The target is the leucine-responsive regulatory protein, with the sequence: MKKLSLDATDIRILSAVQQYGQLSKTKLAELVNLSPTPCWARLDRLKAAGYIRGYHATLALERIVDFTQVVVTVSLTHHRKTDFERFEAHIQGLDEVTDCVATGGGMDYVLKTATPSLAAFQAMMEEMLSADLQIDRYMTYIATRQVKTSRPNLAKLVANRS

The starting design is a minibinder of 74 residues: GIYRFEMGLKGEPVLATIDVENEEIDDIRISRLELRNLDDPSIPLSPEVQRLIEENQDVFVRMQRRRVRLELLR

Co-folded model of the target and the binder:
Amino acid sequence: MKKLSLDATDIRILSAVQQYGQLSKTKLAELVNLSPTPCWARLDRLKAAGYIRGYHATLALERIVDFTQVVVTVSLTHHRKTDFERFEAHIQGLDEVTDCVATGGGMDYVLKTATPSLAAFQAMMEEMLSADLQIDRYMTYIATRQVKTSRPNLAKLVANRS
Amino acid sequence: GIYRFEMGLKGEPVLATIDVENEEIDDIRISRLELRNLDDPSIPLSPEVQRLIEENQDVFVRMQRRRVRLELLR
Repeated sequence: MKKLSLDATDIRILSAVQQYGQLSKTKLAELVNLSPTPCWARLDRLKAAGYIRGYHATLALERIVDFTQVVVTVSLTHHRKTDFERFEAHIQGLDEVTDCVATGGGMDYVLKTATPSLAAFQAMMEEMLSADLQIDRYMTYIATRQVKTSRPNLAKLVANRS
Repeated sequence: GIYRFEMGLKGEPVLATIDVENEEIDDIRISRLELRNLDDPSIPLSPEVQRLIEENQDVFVRMQRRRVRLELLR
């Protein structure tokens, strides 16, 4: 899919949707200073182009339940395409893993996990280690607190510099 | 043998030192596990981290056993 040429109004619409989620036609138009009909037409085009993958609530999970967060860094023994694909496919099936970033420079992946307890984390880790994923090394960082959770600032990311 | 692994506990860098009596891949037995401040072993870990370790001793033993197993498989 080729990237569309997005103008400043498109960026304002995407930013509003990112911040506030699913909005009425009228509310979105007010936020981005457009009349409702052209605003909604732009939103429909952005959706059709695949720029909005969906709408989700952000929960205050720490107010709902006690849980354990652990950050894990992983290095694989071998670095062929198939080694990465095997690991990544396994990670997709683990509900305990909430984020997984492929990196470089001394390790291959950084995982964020959330489990009901440290014991539950260890059980998940033992399953992963037994799944023949060719894990060479890993590091475990048990989290103290969530300092910040935010979405990327779209306006800043699309800004041009001279 | 003796194994040393780094880990992070609630923002503190920790060195796990493990004394292993039996190094059979399917029967790894740890005789001693010590968790100390990585940067300066003479500085006690915080009360919060000490409680975490005390409340989860069996889990930390399991964690280090799996790391020892991984080393033995190399």

The site on the target has a helical part, made of L118, A119, F121, Q122, A123, E126, L129 and S130, and a strand running from D136 to I142, flanked by the loop residues I135 and T144. It offers a mixture of nonpolar side chains, charges and backbone groups. Every structure and every effect on binding described here is predicted by computation, not measured. Each trial makes one edit to the incumbent, the best design so far, and is compared with it.

## Trial 1: R74E

The binder's last residue changes from arginine to glutamate, reversing its charge. The starting design has no reliable placement on the target, so R74 has no assignable contacts. The variant ranks worse and is dropped. It cannot be placed reliably either, which leaves the difference unexplained.

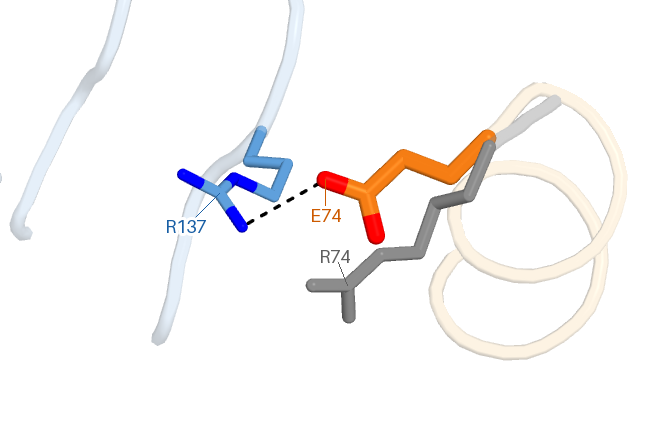
R74E beside target R137, with the old side chain in gray, the new one in orange and the target in blue. The close-ups each come from a single predicted structure, whose polar contacts are dashed; the text follows the consensus of the predictions, so the two can differ.

## Trial 2: L9I

In the binder's first strand, L9, whose contacts are likewise unknown, becomes its isomer isoleucine. Predicted affinity increases greatly, and this variant becomes the incumbent. The binder now takes a well-defined position, with I9 against target I142. Isoleucine branches at the β-carbon, a shape that favors strands, so it may steady this segment for pairing with the target's strand.

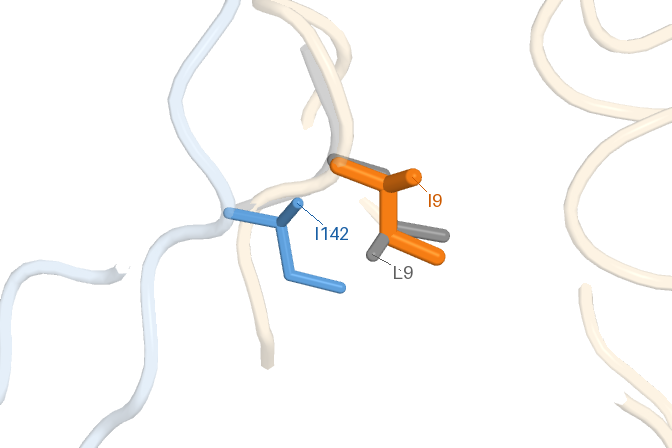
L9I and target I142.

## Trial 3: R67F

R67, in the binder's helix, lies against target Y138 and hydrogen-bonds to its backbone. Replacing it with phenylalanine is expected to hurt badly, and the complex is no longer modelled with confidence. An aromatic ring could in principle pack against a tyrosine, but it has no donor for the backbone hydrogen bond, which is probably the important loss.

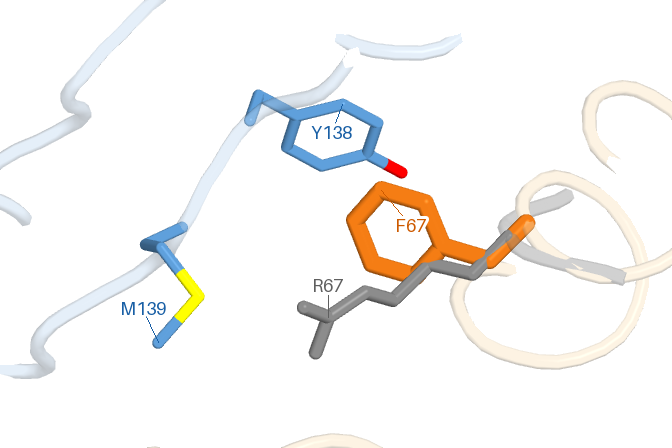
R67F with target Y138 and M139.

## Trial 4: R74F

Phenylalanine now replaces the binder's terminal arginine. In the incumbent, R74 forms a salt bridge with target D136 and a hydrogen bond to its backbone, while lying near the like charge of target R137. The edit ranks far worse, leaving the binder's position uncertain. The polar links to D136 seem to be worth more than any relief from repulsion by R137.

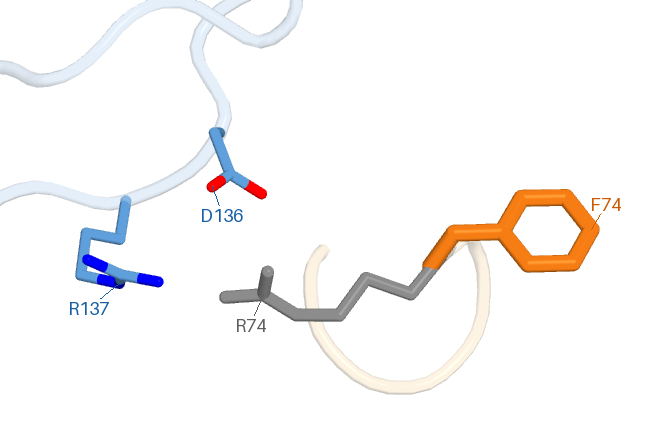
R74F near target D136 and R137.

## Trial 5: R67T

Threonine takes the place of binder R67, the partner of target Y138 and its backbone. Predicted affinity decreases sharply, and no dependable arrangement emerges. Threonine can donate a hydrogen bond, but it is probably too short to reach the target's backbone, and its β-branch suits a helix poorly.

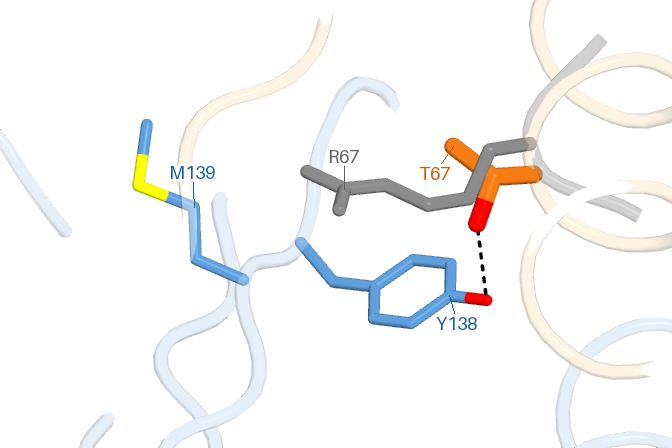
R67T beside target Y138 and M139.

## Trial 6: I9V

Binder I9, which rests on target I142, is shortened by one carbon to valine. The edit is predicted to be harmless but brings no clear gain, so the incumbent keeps I9. Valine touches I142 as well. Since both β-branched residues outperform leucine, shape and strand preference appear to matter more here than size.

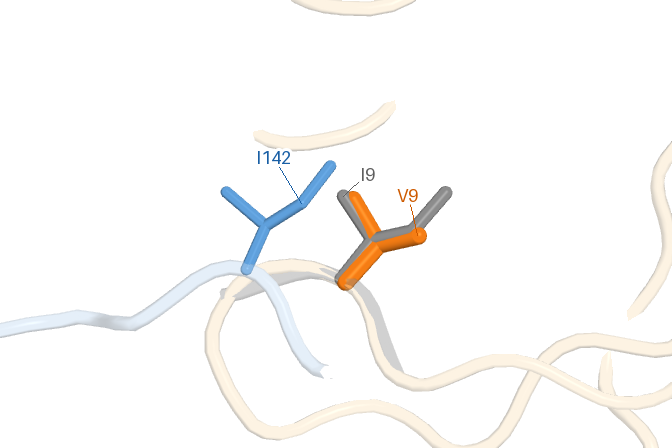
I9V next to target I142.

## Trial 7: R62T

On the binder's helix, R62 leans on target Q122 and forms a salt bridge with target E126. A threonine in its place is predicted to impair binding severely. The variant has no trustworthy docking position. A short, neutral side chain cannot supply the salt bridge, and it probably gives up the packing of arginine's long stem too.

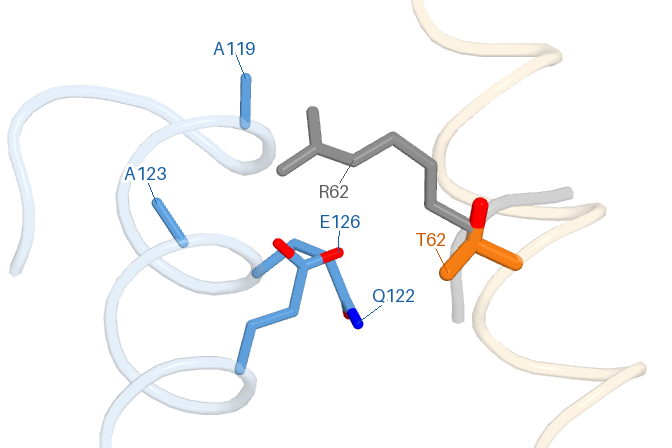
R62T among target A119, Q122, A123 and E126.

## Trial 8: V59E

Glutamate replaces V59, a residue of the binder's helix that nestles among target L118, A119 and Q122. This variant ranks far worse than the incumbent, and its contacts cannot be established. The likely cause is the cost of stripping water from a charged group in a largely nonpolar spot, where none of those neighbors offers an opposite charge.

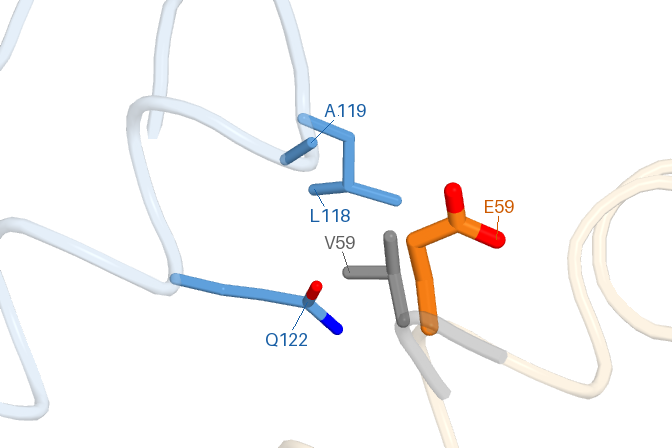
V59E with target L118, A119 and Q122.

## Trial 9: L70P

Near the end of the binder's helix, L70 contacts target D136 and Y138. Changing it to proline is predicted to be very harmful, and the binder loses its defined placement. Proline lacks the amide hydrogen that a helix uses and also removes leucine's packing surface. Either effect could be responsible, and this edit does not separate them.

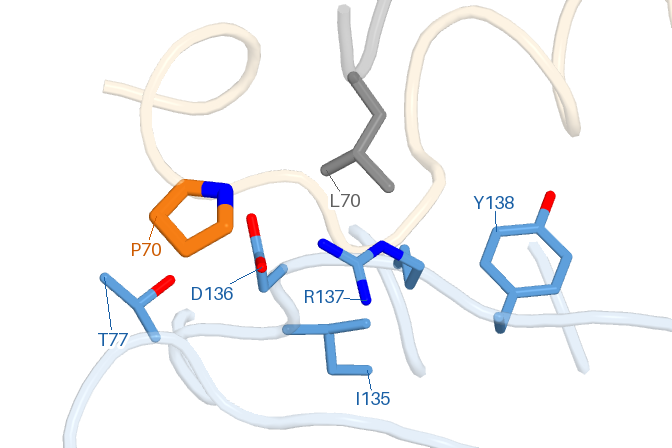
L70P near target T77 and I135 through Y138.

## Trial 10: M63T

M63 extends from the binder's helix to target L118, F121 and Q122, and here it becomes threonine. Predicted affinity decreases steeply, with no convincing model of the complex. Methionine is long, flexible and nonpolar, so it can mold itself to the target's helix. Threonine probably leaves that space underfilled while bringing a hydroxyl into it.

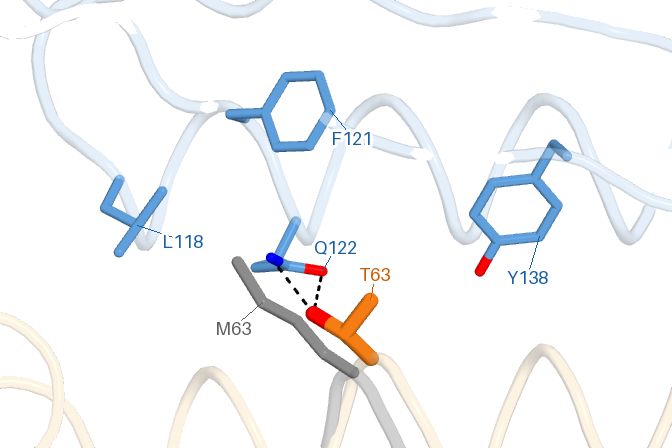
M63T facing target L118, F121, Q122 and Y138.

## Trial 11: R67Q

Glutamine is substituted for binder R67, which touches target Y138 and donates a hydrogen bond to its backbone. The edit is predicted to improve binding, and it joins L9I in the incumbent. Q67 keeps both the packing and the hydrogen bond, so a positive charge appears unnecessary. Unlike phenylalanine and threonine, arginine and glutamine both carry a donor on a long, flexible stem. The unchanged contacts do not explain why glutamine comes out ahead.

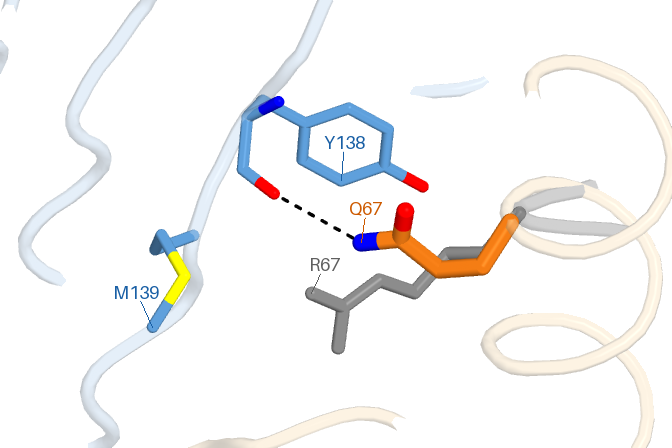
R67Q alongside target Y138 and M139.

## Trial 12: N56L

The binder's helical residue N56, in contact with target L118, becomes leucine. The result ranks far worse and cannot be positioned with any certainty. A leucine facing a leucine looks reasonable, and the contacts do not account for the loss. Asparagine's compact shape or its influence on the local backbone may matter.

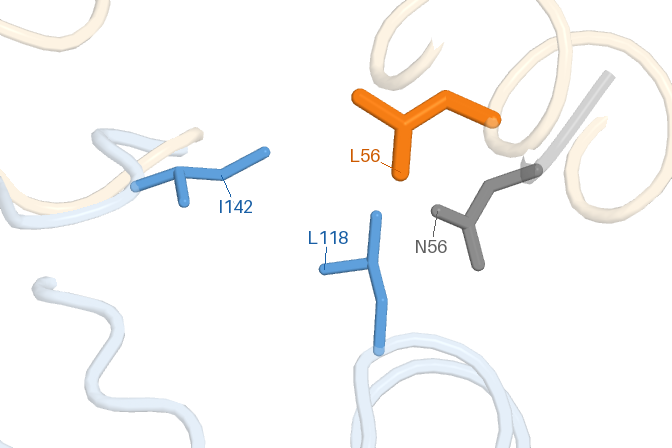
N56L with target L118 and I142.

## Trial 13: V59A

Binder V59 is trimmed to alanine where it meets target L118, A119 and Q122. This is expected to hurt considerably, and the binding arrangement becomes doubtful. Alanine is uncharged and favors helices, so lost packing is the simplest explanation. Together with V59E, it suggests that the position needs both bulk and nonpolar character.

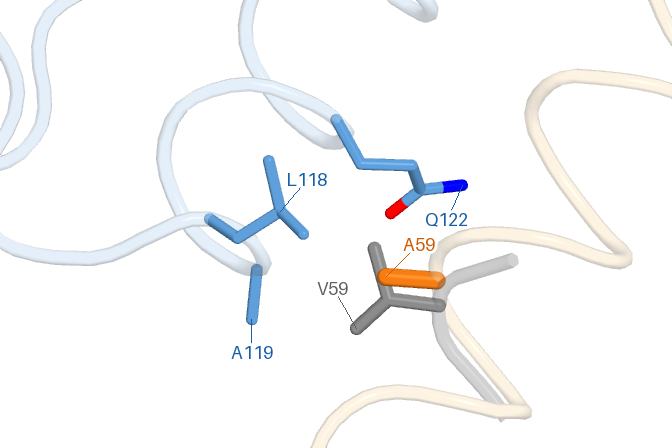
V59A beside target L118, A119 and Q122.

## Trial 14: F60N

Asparagine replaces F60, which reaches from the binder's helix to both L118 on the target's helix and I142 on its strand. There is a large decrease in predicted affinity, and no new contacts can be assigned. The phenyl ring spans the two parts of the site, a nonpolar gap that a small amide is unlikely to fill.

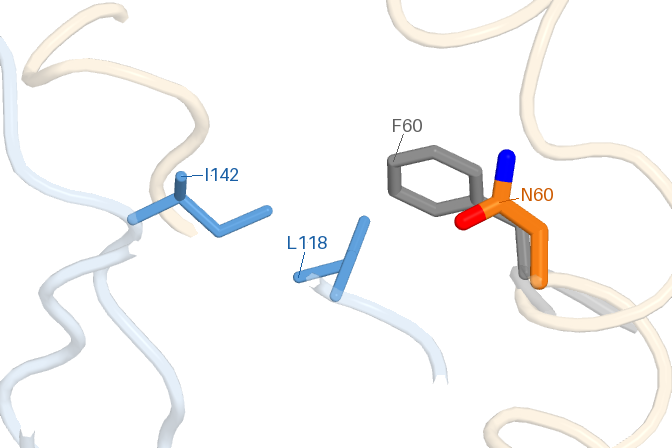
F60N near target L118 and I142.

## Trial 15: M63N

Binder M63, seated against target L118, F121 and Q122, is changed to asparagine. The edit is predicted to be strongly harmful, and the binder finds no settled position. Asparagine has no β-branch, so branching alone cannot explain both this result and M63T. The two replacements share a shorter reach and greater polarity, which are the likelier faults.

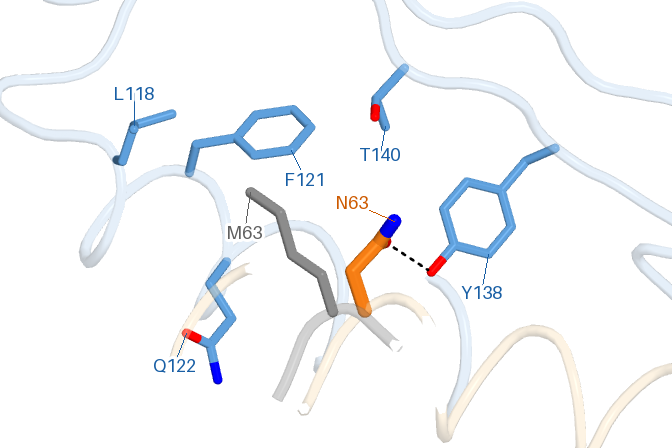
M63N among target L118, F121, Q122, Y138 and T140.

## Trial 16: Q67I

Isoleucine replaces binder Q67, which lies on target Y138 and hydrogen-bonds to its backbone. Against the incumbent, the variant ranks far worse, with its placement unresolved. Like phenylalanine, isoleucine offers nonpolar surface but no side-chain donor. This strengthens the inference that position 67 has to reach the target's backbone with a polar group.

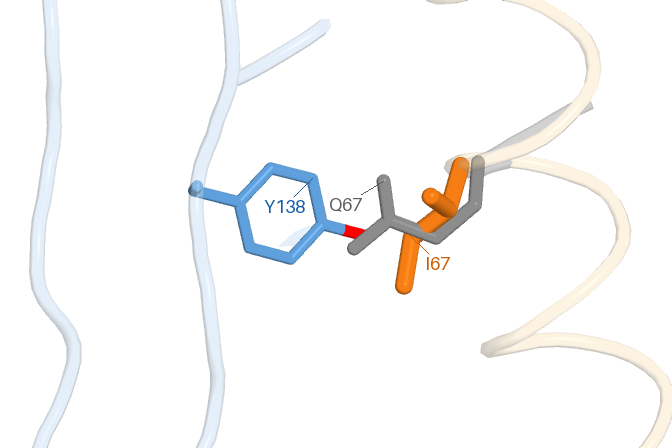
Q67I and target Y138.

## Trial 17: M63V

Valine is tried in place of binder M63, at its contact with target L118, F121 and Q122. The change is predicted to impair binding greatly, and it yields no reliable complex. Nonpolar character alone therefore seems insufficient. Valine, threonine and asparagine are all shorter than methionine and less at home in a helix, so reach and helix stability may both contribute.

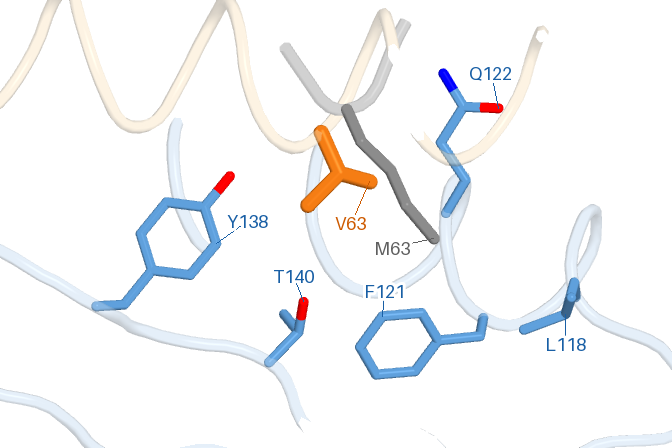
M63V with target L118, F121, Q122, Y138 and T140.

## Trial 18: G8L

In the binder's first strand, G8 pairs backbone to backbone with target T140 and I142. Giving it a leucine side chain is expected to hurt a great deal, so glycine stays. The variant still docks: L8 touches target Y141 and keeps the hydrogen bond with I142, but the one with T140 is gone. The added bulk probably pries the strands apart, at a cost that the new packing does not repay.

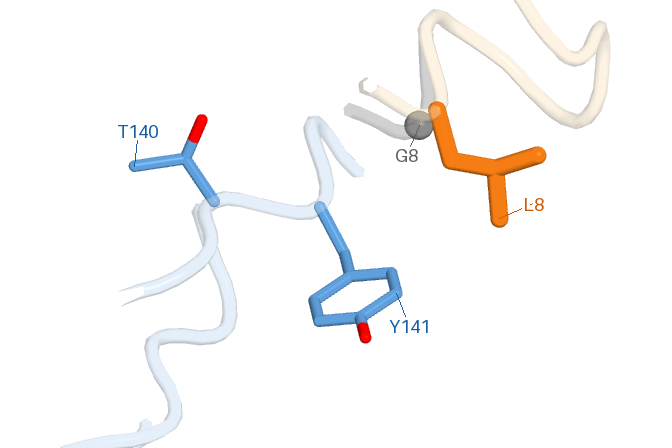
G8L beside target T140 and Y141.

## Trial 19: K10G

Glycine replaces K10, in the loop after the binder's first strand. The lysine's backbone hydrogen-bonds with the backbone of target I142 and with target T144, while its side chain bonds to the backbone of target A143. The edit is predicted to be helpful and is carried forward. G10 retains only the pairing with I142, and binder G11 also loses its backbone hydrogen bond to T144. The contacts thus do not explain the gain, though glycine may let the loop turn with less strain.

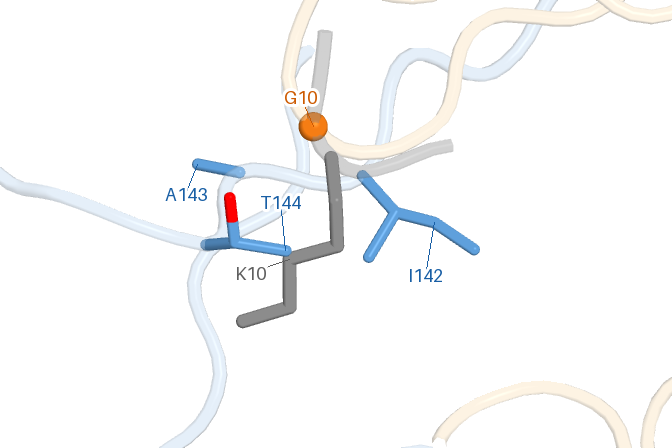
K10G with target I142, A143 and T144.

## The final design

The best design of the series combines L9I, R67Q and K10G, and its predicted binding ranks far better than that of the start. Its sequence is: GIYRFEMGIGGEPVLATIDVENEEIDDIRISRLELRNLDDPSIPLSPEVQRLIEENQDVFVRMQRRQVRLELLR

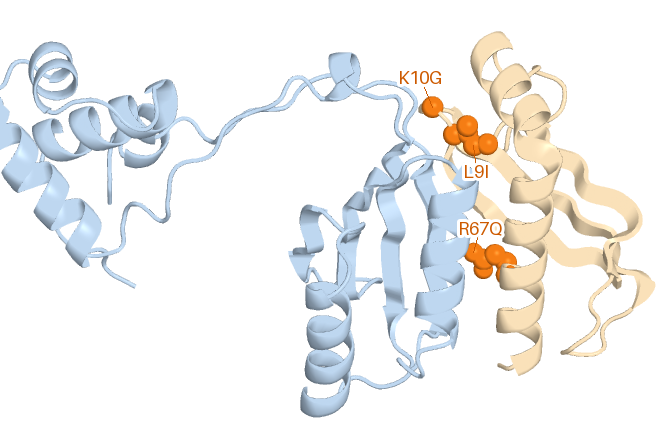
The whole final complex, with the target in pale blue, the binder in pale orange and the side chains that differ from the start as orange spheres.

## What the target wants from a binder

The final interface is modelled with confidence, and it rests on a strand and a helix of the binder. Along the strand, the predictions favor close backbone pairing with target T140 and I142. That means glycine rather than a bulky residue at binder position 8, a β-branched isoleucine or valine at 9 to cover I142, and glycine in preference to lysine in the loop at 10.

On the binder's helix, they favor a nonpolar core of V59, F60 and M63 around target L118, with valine's bulk at 59, a large ring at 60 and a long, flexible chain at 63. Polar residues border this core: asparagine rather than leucine at 56, arginine at 62 for target E126, and a long hydrogen-bond donor at 67 for the backbone of target Y138, glutamine being the best tried. Farther along, binder L70 supplies packing and R74 pairs with target D136. Binder E48 touches target T144, and binder R66 meets target E126, L129 and S130, but no trial tests their importance.

The predictions argue against shorter or polar residues in the core, proline in the helix, and loss of the salt bridges. They also disfavor trading a hydrogen bond to the target's backbone for nonpolar bulk, whether at binder position 8, 67 or 74.